Engineer: The surface this minibinder covers on the regulatory protein RecX, from an Omnitrophica bacterium, is mostly helical, with a hydrophobic patch bordered by charged side chains.

The target sequence is: MGDELKKAKNLAFRLLKYRDRSERELVNRLRKKKVSKEVIEKVIAELKSLSLLDDRKFAKSWIQERIRRGYGLLKIKAELKEKGIDQDLLKDLLENLNKDEWVLPQIRELAQKRIKKYNKIDLNVKRKVLSYLARRGFPYEKVIRVLKEL

The starting binder, 94 residues long, is: MEKEEKIKKKLEEIGSVLGSDSFKKKLKEIFETDDPEEQLELAIEFVQIATQIINSVREKVADDEEKRKKIRKLRAKLIDLYMLLLDLIDEQAQ

Backbone model:
């Protein structure tokens, strides 16, 4: 019992040292190591008391990092759902990524950077850029609007 | 004693980066306490407070890559410190 708790805490701290984690992510990692439900609950409670586990802070950090890497709303939302982030929290945190004033400049910057890799800008290049940005999670309609301006 | 000296060194390092007179005062309190159990409780309290401050600062430096790197390293040091404190608690309990 005490040995299992110590091993579970050490695993959780090592995971958190690398980056923030969601509660679901930590619970799943501990379950894979066959940690009992009771011990998992104790570890989660302790981590929350230390302010080392907080789904809101995890989600904010995840969003900021994914934006810096050039990912869009659809991809970020899917990733956070997979990490177990609550639907109401998702709506709250992702509200700005849906607004044209925030997202269109981001799409424009990424599209222009990608287009620079080509000597000639034609419809085939624009189709390649559209596909690239759509795969990164940017809404198709918004990418098309930006590409018409270029 | 080597482990305790490591802990003192990490406490001083983290406190200096976080940089307020209140952290310097807290460190002095920790090092002046003769009771090992009280000293450990104060050190854990220091880690809890420092973690909360780092979490708050991390939101404010999101746009500055150099500051983000510094904060990530500081957070990793706090986690290492807490793991050392847990090991010390286990050794004292045996």
């Amino acid at each position: 019992m005490g040995d299992e708790l110590k091993k579970a805490k050490n695993l959780a701290f090592r995971l958190l040292k690398y980056r923030d984690r969601s509660e679901r992510e930590l619970v799943n990692r501990l379950r894979k190591k066959k940690v009992s439900k009771e011990v998992i609950e104790k570890v989660i409670a302790e981590l929350k008391s230390l302010s080392l586990l907080d789904d809101r802070k995890f989600a904010k950090s995840w969003i900021q990092e994914r934006i810096r890497r050039g990912y869009g709303l659809l991809k970020i939302k899917a990733e956070l759902k997979e990490k177990g982030i609550d639907q109401d929290l998702l709506k709250d945190l992702l509200e700005n990524l849906n607004k044209d004033e925030w997202v269109l400049p981001q799409i424009r910057e990424l599209a222009q950077k990608r287009i620079k890799k080509y000597n000639k800008i034609d419809l085939n290049v624009k189709r390649k850029v559209l596909s690239y940005l759509a795969r990164r999670g940017f809404p198709y309609e918004k990418v098309i609007r930006v590409l018409k301006e270029l | 004693m080597e482990k305790e000296e490591k802990i003192k060194k990490k406490l001083e390092e983290i406190g200096s980066v976080l940089g307020s007179d209140s952290f310097k005062k807290k460190l002095k309190e920790i090092f002046e306490t003769d009771d090992p159990e009280e000293q450990l409780e104060l050190a854990i309290e220091f880690v809890q407070i420092a973690t909360q401050i780092i979490n708050s600062v991390r939101e404010k430096v999101a746009d500055d890559e150099e500051k983000r790197k510094k904060i990530r390293k500081l957070r990793a040091k706090l986690i290492d410190l807490y793991m050392l404190l847990l090991d010390l608690i286990d050794e004292q309990a045996q």

How do they meet?

Analyst: Every structure and outcome here is computed, and none is confirmed by experiment. Binder helix 4 lays I79, Y82, M83 and L86 against target F13, while helix 3 runs past target L50, S51, L52 and K57. This starting design is the current lead, and each candidate builds on whichever design leads at the time.

Engineer: How would binding shift if the binder took on N55Q?

Analyst: It would probably not shift. On helix 3, the longer glutamine still rests against target K57 but gives up a hydrogen bond to the backbone of target S51, which seems dispensable. The current lead stays.

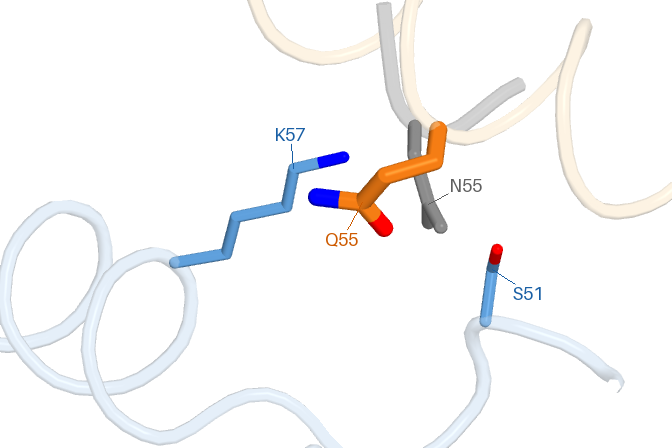
N55Q beside target S51 and K57, with the old side chain gray, the new one orange and target residues blue. Each close-up shows one of several predicted models, with close polar atoms joined by dashes; the text follows the consensus of the predictions, so the two can differ.

Engineer: After R75Q with I79V, does the binder bind more or less avidly?

Analyst: Less avidly, the prediction suggests, so both are dropped. On helix 4, R75 bonds to the target's L16 backbone and pairs with its D20, while I79 touches target F13, L16 and K17. The candidate cannot be placed reliably, so its contacts cannot apportion the blame.

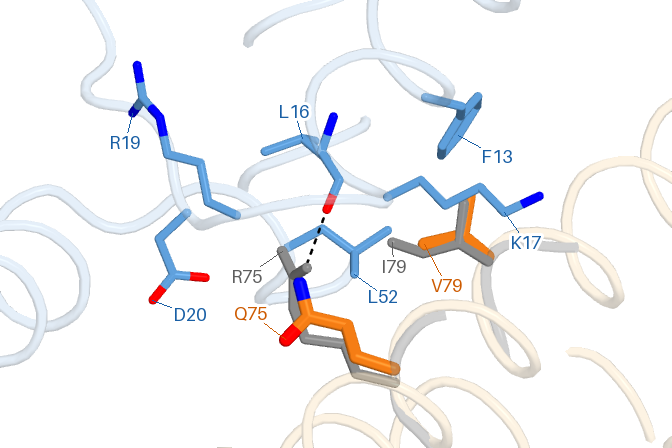
R75Q and I79V near target F13, L16, K17 and D20.

Engineer: How does Y82F with M83Y look for binding?

Analyst: Unremarkable, with predicted binding unchanged. On helix 4, F82 lacks the hydroxyl that bonds to target E46, but keeps target F13 and L50 and adds L52. Binder Y83 retains target F13, reaches K9 and hydrogen-bonds to N10. Gains may offset losses, and neither substitution is kept.

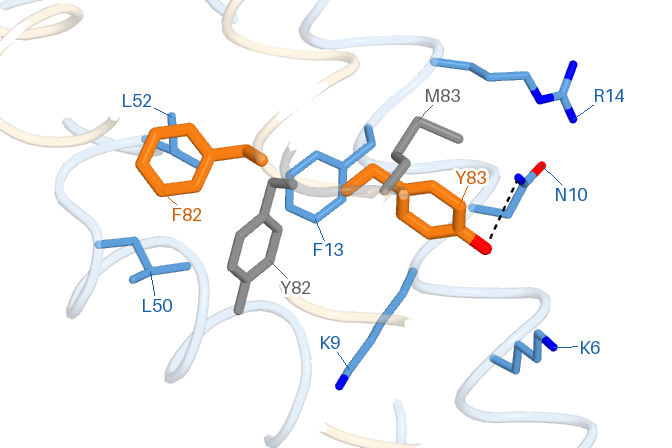
Y82F and M83Y among target K9, N10, F13, L50 and L52.

Engineer: How's binding affected by I79V alone?

Analyst: Negatively, by prediction. Valine is one carbon smaller and loses target L16 while still touching F13 and K17. Binder D80 also stops nestling against target K17. The patch seems to need isoleucine's reach, so I79 stays.

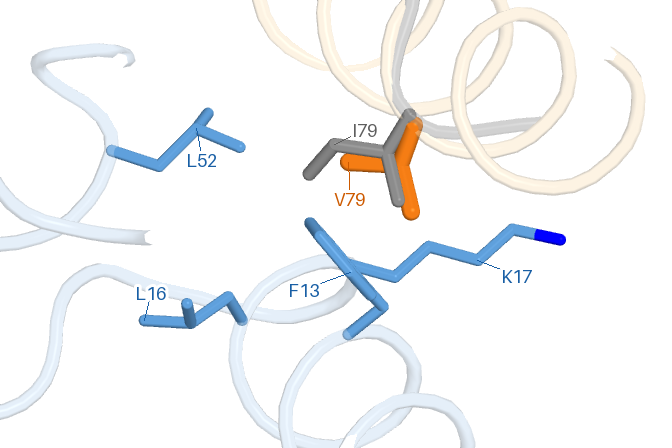
I79V against target F13, L16, K17 and L52.

Engineer: Is this binder improved by E59Q?

Analyst: It appears not; computed binding is about the same. The neutral amide on helix 3 gives up a salt bridge to target K60 and only grazes the surface, suggesting that this bridge contributes little. The current lead stands.

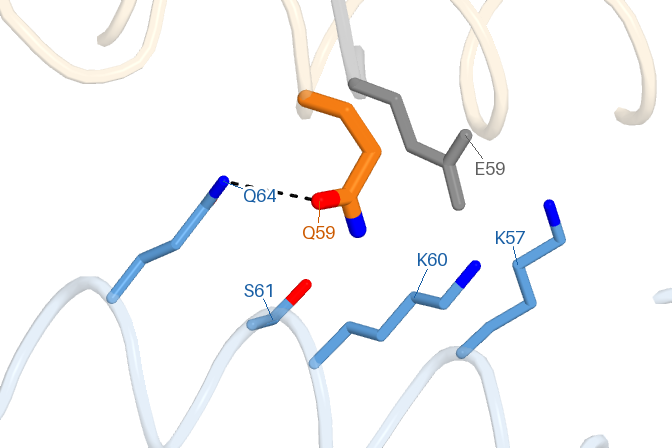
E59Q near target K57, K60 and Q64.

Engineer: If N55Q and Y82D were made, would binding suffer?

Analyst: Yes, predicted binding would suffer severely, and the pair is discarded. No dependable binding arrangement emerges. Since N55Q alone is neutral, Y82D is the likely cause: it removes a ring from target F13 and L50 and would put a negative charge near target E46.

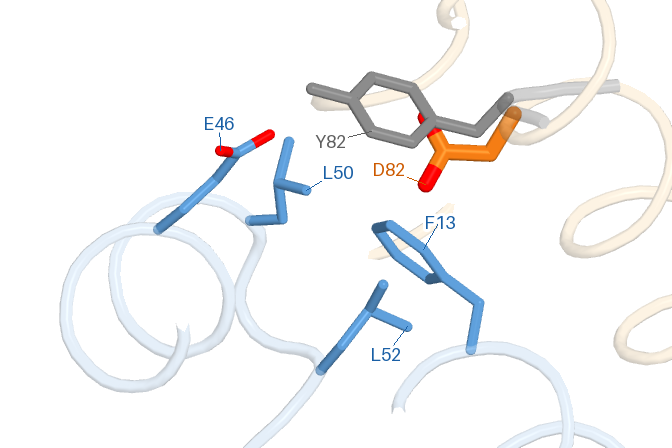
Y82D laid onto the earlier design's pose, with target F13, E46 and L50.

Engineer: How would binding shift with Q48K and A62I?

Analyst: It would probably strengthen, and this candidate becomes the current lead. On helix 3, K48 lies against target L50, as glutamine does. In the binder's loop, A62 makes a backbone hydrogen bond to target R68, whereas the bulkier I62 leans on target Q64. Either substitution, or both, could supply the gain.

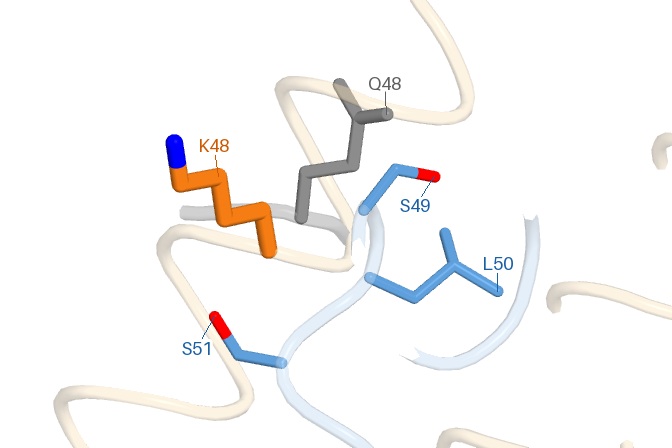
Q48K beside target S49, L50 and S51.

Engineer: After T51A, is binding more or less avid?

Analyst: Less avid, as modelled. Threonine on helix 3 fits against target S51 and L52, which alanine scarcely reaches. Binder I44 and V47 also lose target L50, and small gains elsewhere apparently fail to compensate. T51 stays.

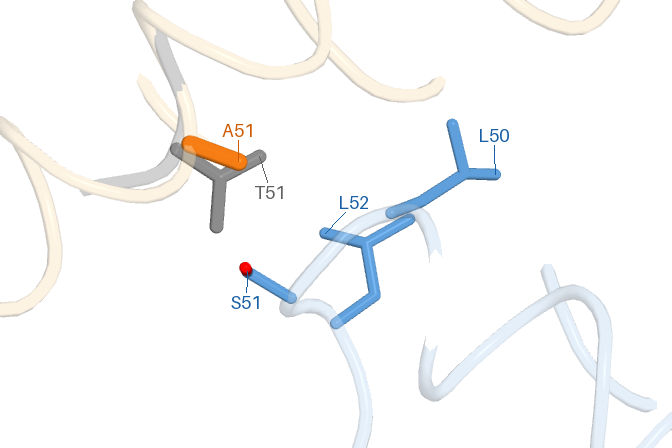
T51A facing target L50, S51 and L52.

Engineer: How does K48V look?

Analyst: Poor; predicted binding deteriorates. Valine still touches target L50, but binder I44 and V47 lose that residue, and binder I79 loses target L52. A short, branched side chain may alter how the helix sits, so the current lead keeps K48.

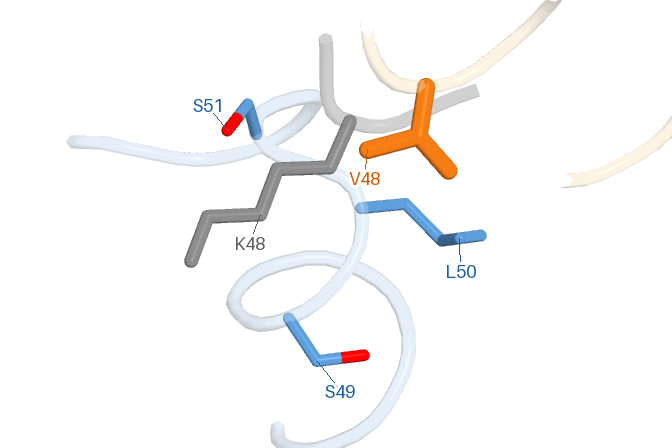
K48V beside target S49, L50 and S51.

Engineer: How's binding affected by N55D?

Analyst: Positively, in the prediction, and D55 joins the current lead. In this background asparagine only brushes target S51, whereas aspartate settles against target K57 and forms a salt bridge, while binder E59 loses its own bridge to that lysine. Glutamine's earlier lack of benefit suggests that the charge is what helps.

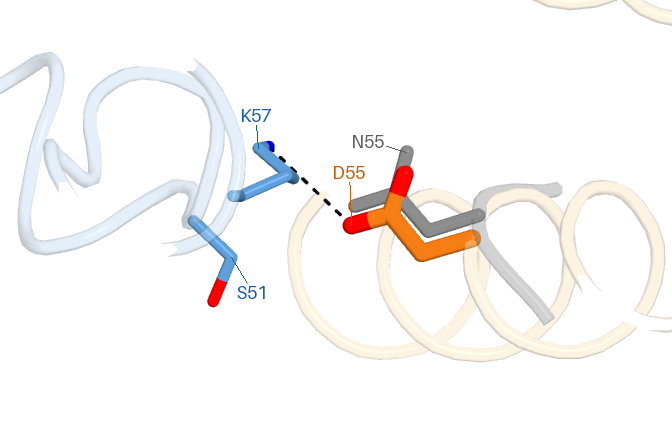
N55D with target S51 and K57.

Engineer: Is the binder improved by R75Y?

Analyst: It appears so: predicted binding strengthens, and Y75 is carried forward. Tyrosine hardly meets target L52 and gives up arginine's bonds to target L16 and D20. However, a positive charge near target K57 disappears, and binder R72 takes over the L16 backbone bond while contacting target K17 and Y18. The benefit is plausibly indirect.

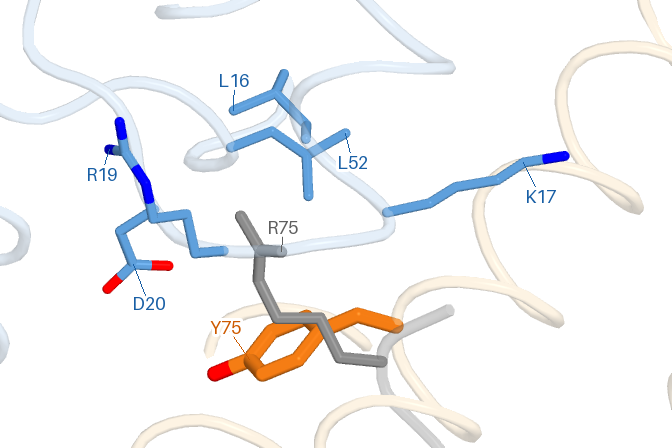
R75Y near target L16, K17, D20 and L52.

Engineer: If I44L and Q52D were made, would binding suffer?

Analyst: Yes, it is expected to, so neither is kept. On helix 3, L44 holds target L50 but loses S49, while D52 preserves glutamine's hydrogen bond to target S51. Binder T51 also loses target L52, and binder R72 loses target K17. This pair alone cannot show which substitution matters.

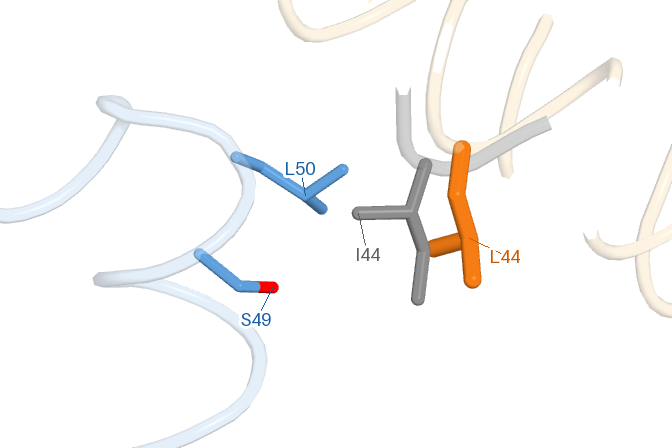
I44L against target S49 and L50.

Engineer: How would binding shift with D55N and D80F?

Analyst: It would likely weaken sharply, leaving the current lead in place. The candidate has no trustworthy pose. It removes two acids that pair with target lysines, D55 with K57 and, on helix 4, D80 with K17. Reversing N55D presumably costs something, but the share due to D80F is unknown.

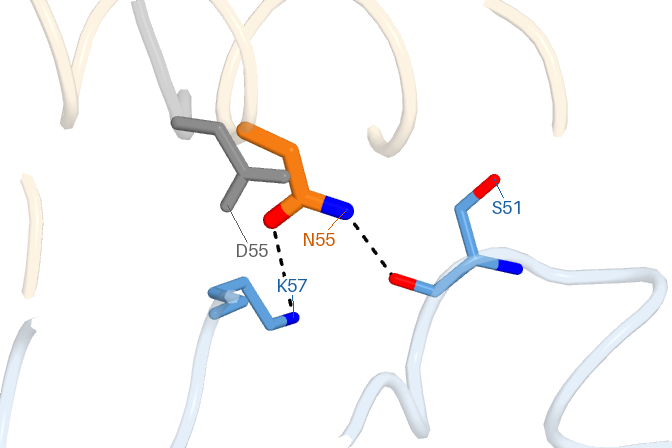
D55N near target S51 and K57.

Engineer: After Q52D with D55Q, does the binder hold on more or less avidly?

Analyst: Less avidly, it seems from the prediction, and the pair is set aside. Binder D52 still bonds to target S51. Binder Q55 touches target K57 without the salt bridge, and binder R72 slips off target K17.

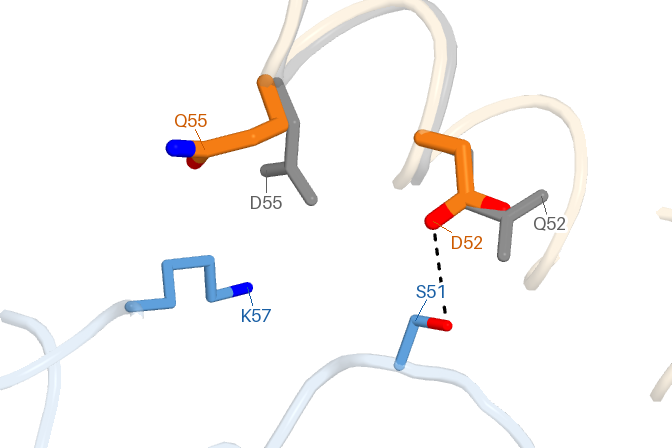
Q52D and D55Q beside target S51 and K57.

Engineer: How does Q52D look by itself?

Analyst: Unremarkable, with modelled binding unchanged, so Q52 stays. The hydrogen bond to target S51 survives, though binder T51 loses target L52. That points to I44L and D55Q as the likely liabilities in the pairs containing Q52D.

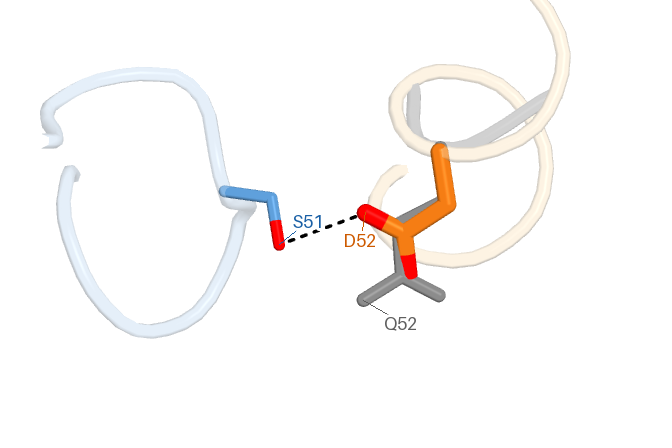
Q52D next to target S51.

Engineer: How's binding affected by Y82W?

Analyst: Negatively, as computed, and Y82 remains. Tryptophan keeps contact with target F13, E46 and L50, including the E46 hydrogen bond, so the local contacts do not explain the decline. Binder Q52 loses its bond to target S51, perhaps because the larger ring nudges the binder.

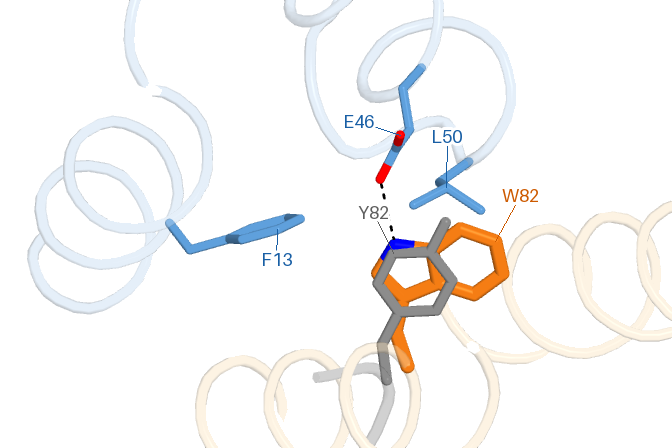
Y82W among target F13, E46 and L50.

Engineer: Is the binder improved by M83Q?

Analyst: It appears not; predicted binding holds level. Glutamine keeps methionine's contact with target F13 and adds a hydrogen bond to target N10, which may merely replace bonds to water. It is not adopted.

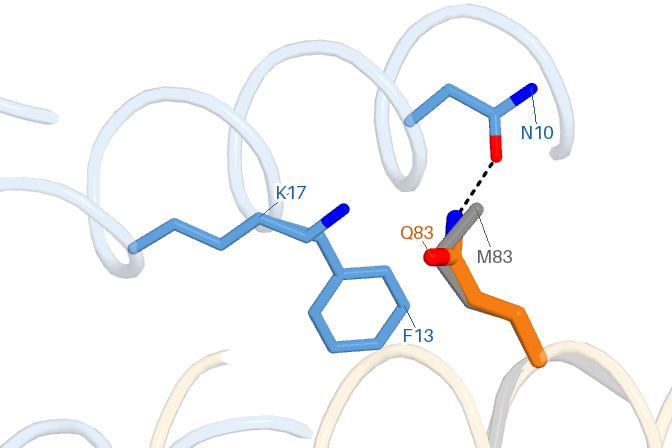
M83Q near target N10, F13 and K17.

Engineer: Which design is best overall?

Analyst: The one carrying Q48K, N55D, A62I and R75Y. It is predicted to bind far better than the start, with a confidently modelled interface.

Its sequence is: MEKEEKIKKKLEEIGSVLGSDSFKKKLKEIFETDDPEEQLELAIEFVKIATQIIDSVREKVIDDEEKRKKIRKLYAKLIDLYMLLLDLIDEQAQ

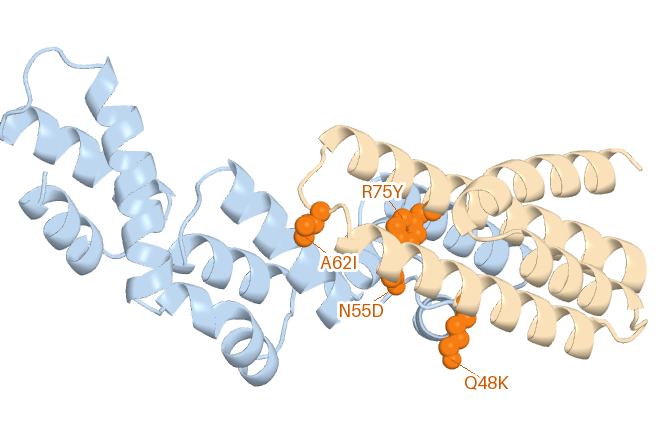
The final complex, with the target pale blue, the binder pale orange and side chains that differ from the start as orange spheres.

Engineer: What does this target want from a binder?

Analyst: The predictions favor closely fitted cover for target F13, L16 and L50. On binder helix 4, that means isoleucine at 79 and tyrosine at 82, with phenylalanine tolerated at least alongside M83Y. On helix 3, they favor threonine at 51, lysine over valine at 48, and probably isoleucine at 44.

Around that patch, they favor aspartate at binder 55 to meet target K57, and tyrosine over arginine at 75, with binder R72 engaging target L16 through D20. Binder I62 and D80 are reasonable to retain, though neither is tested alone. Binder positions 52, 59 and 83 tolerate the polar replacements tried.

They argue against shrinking binder 51 or 79, placing aspartate or tryptophan at 82, and neutralizing 55.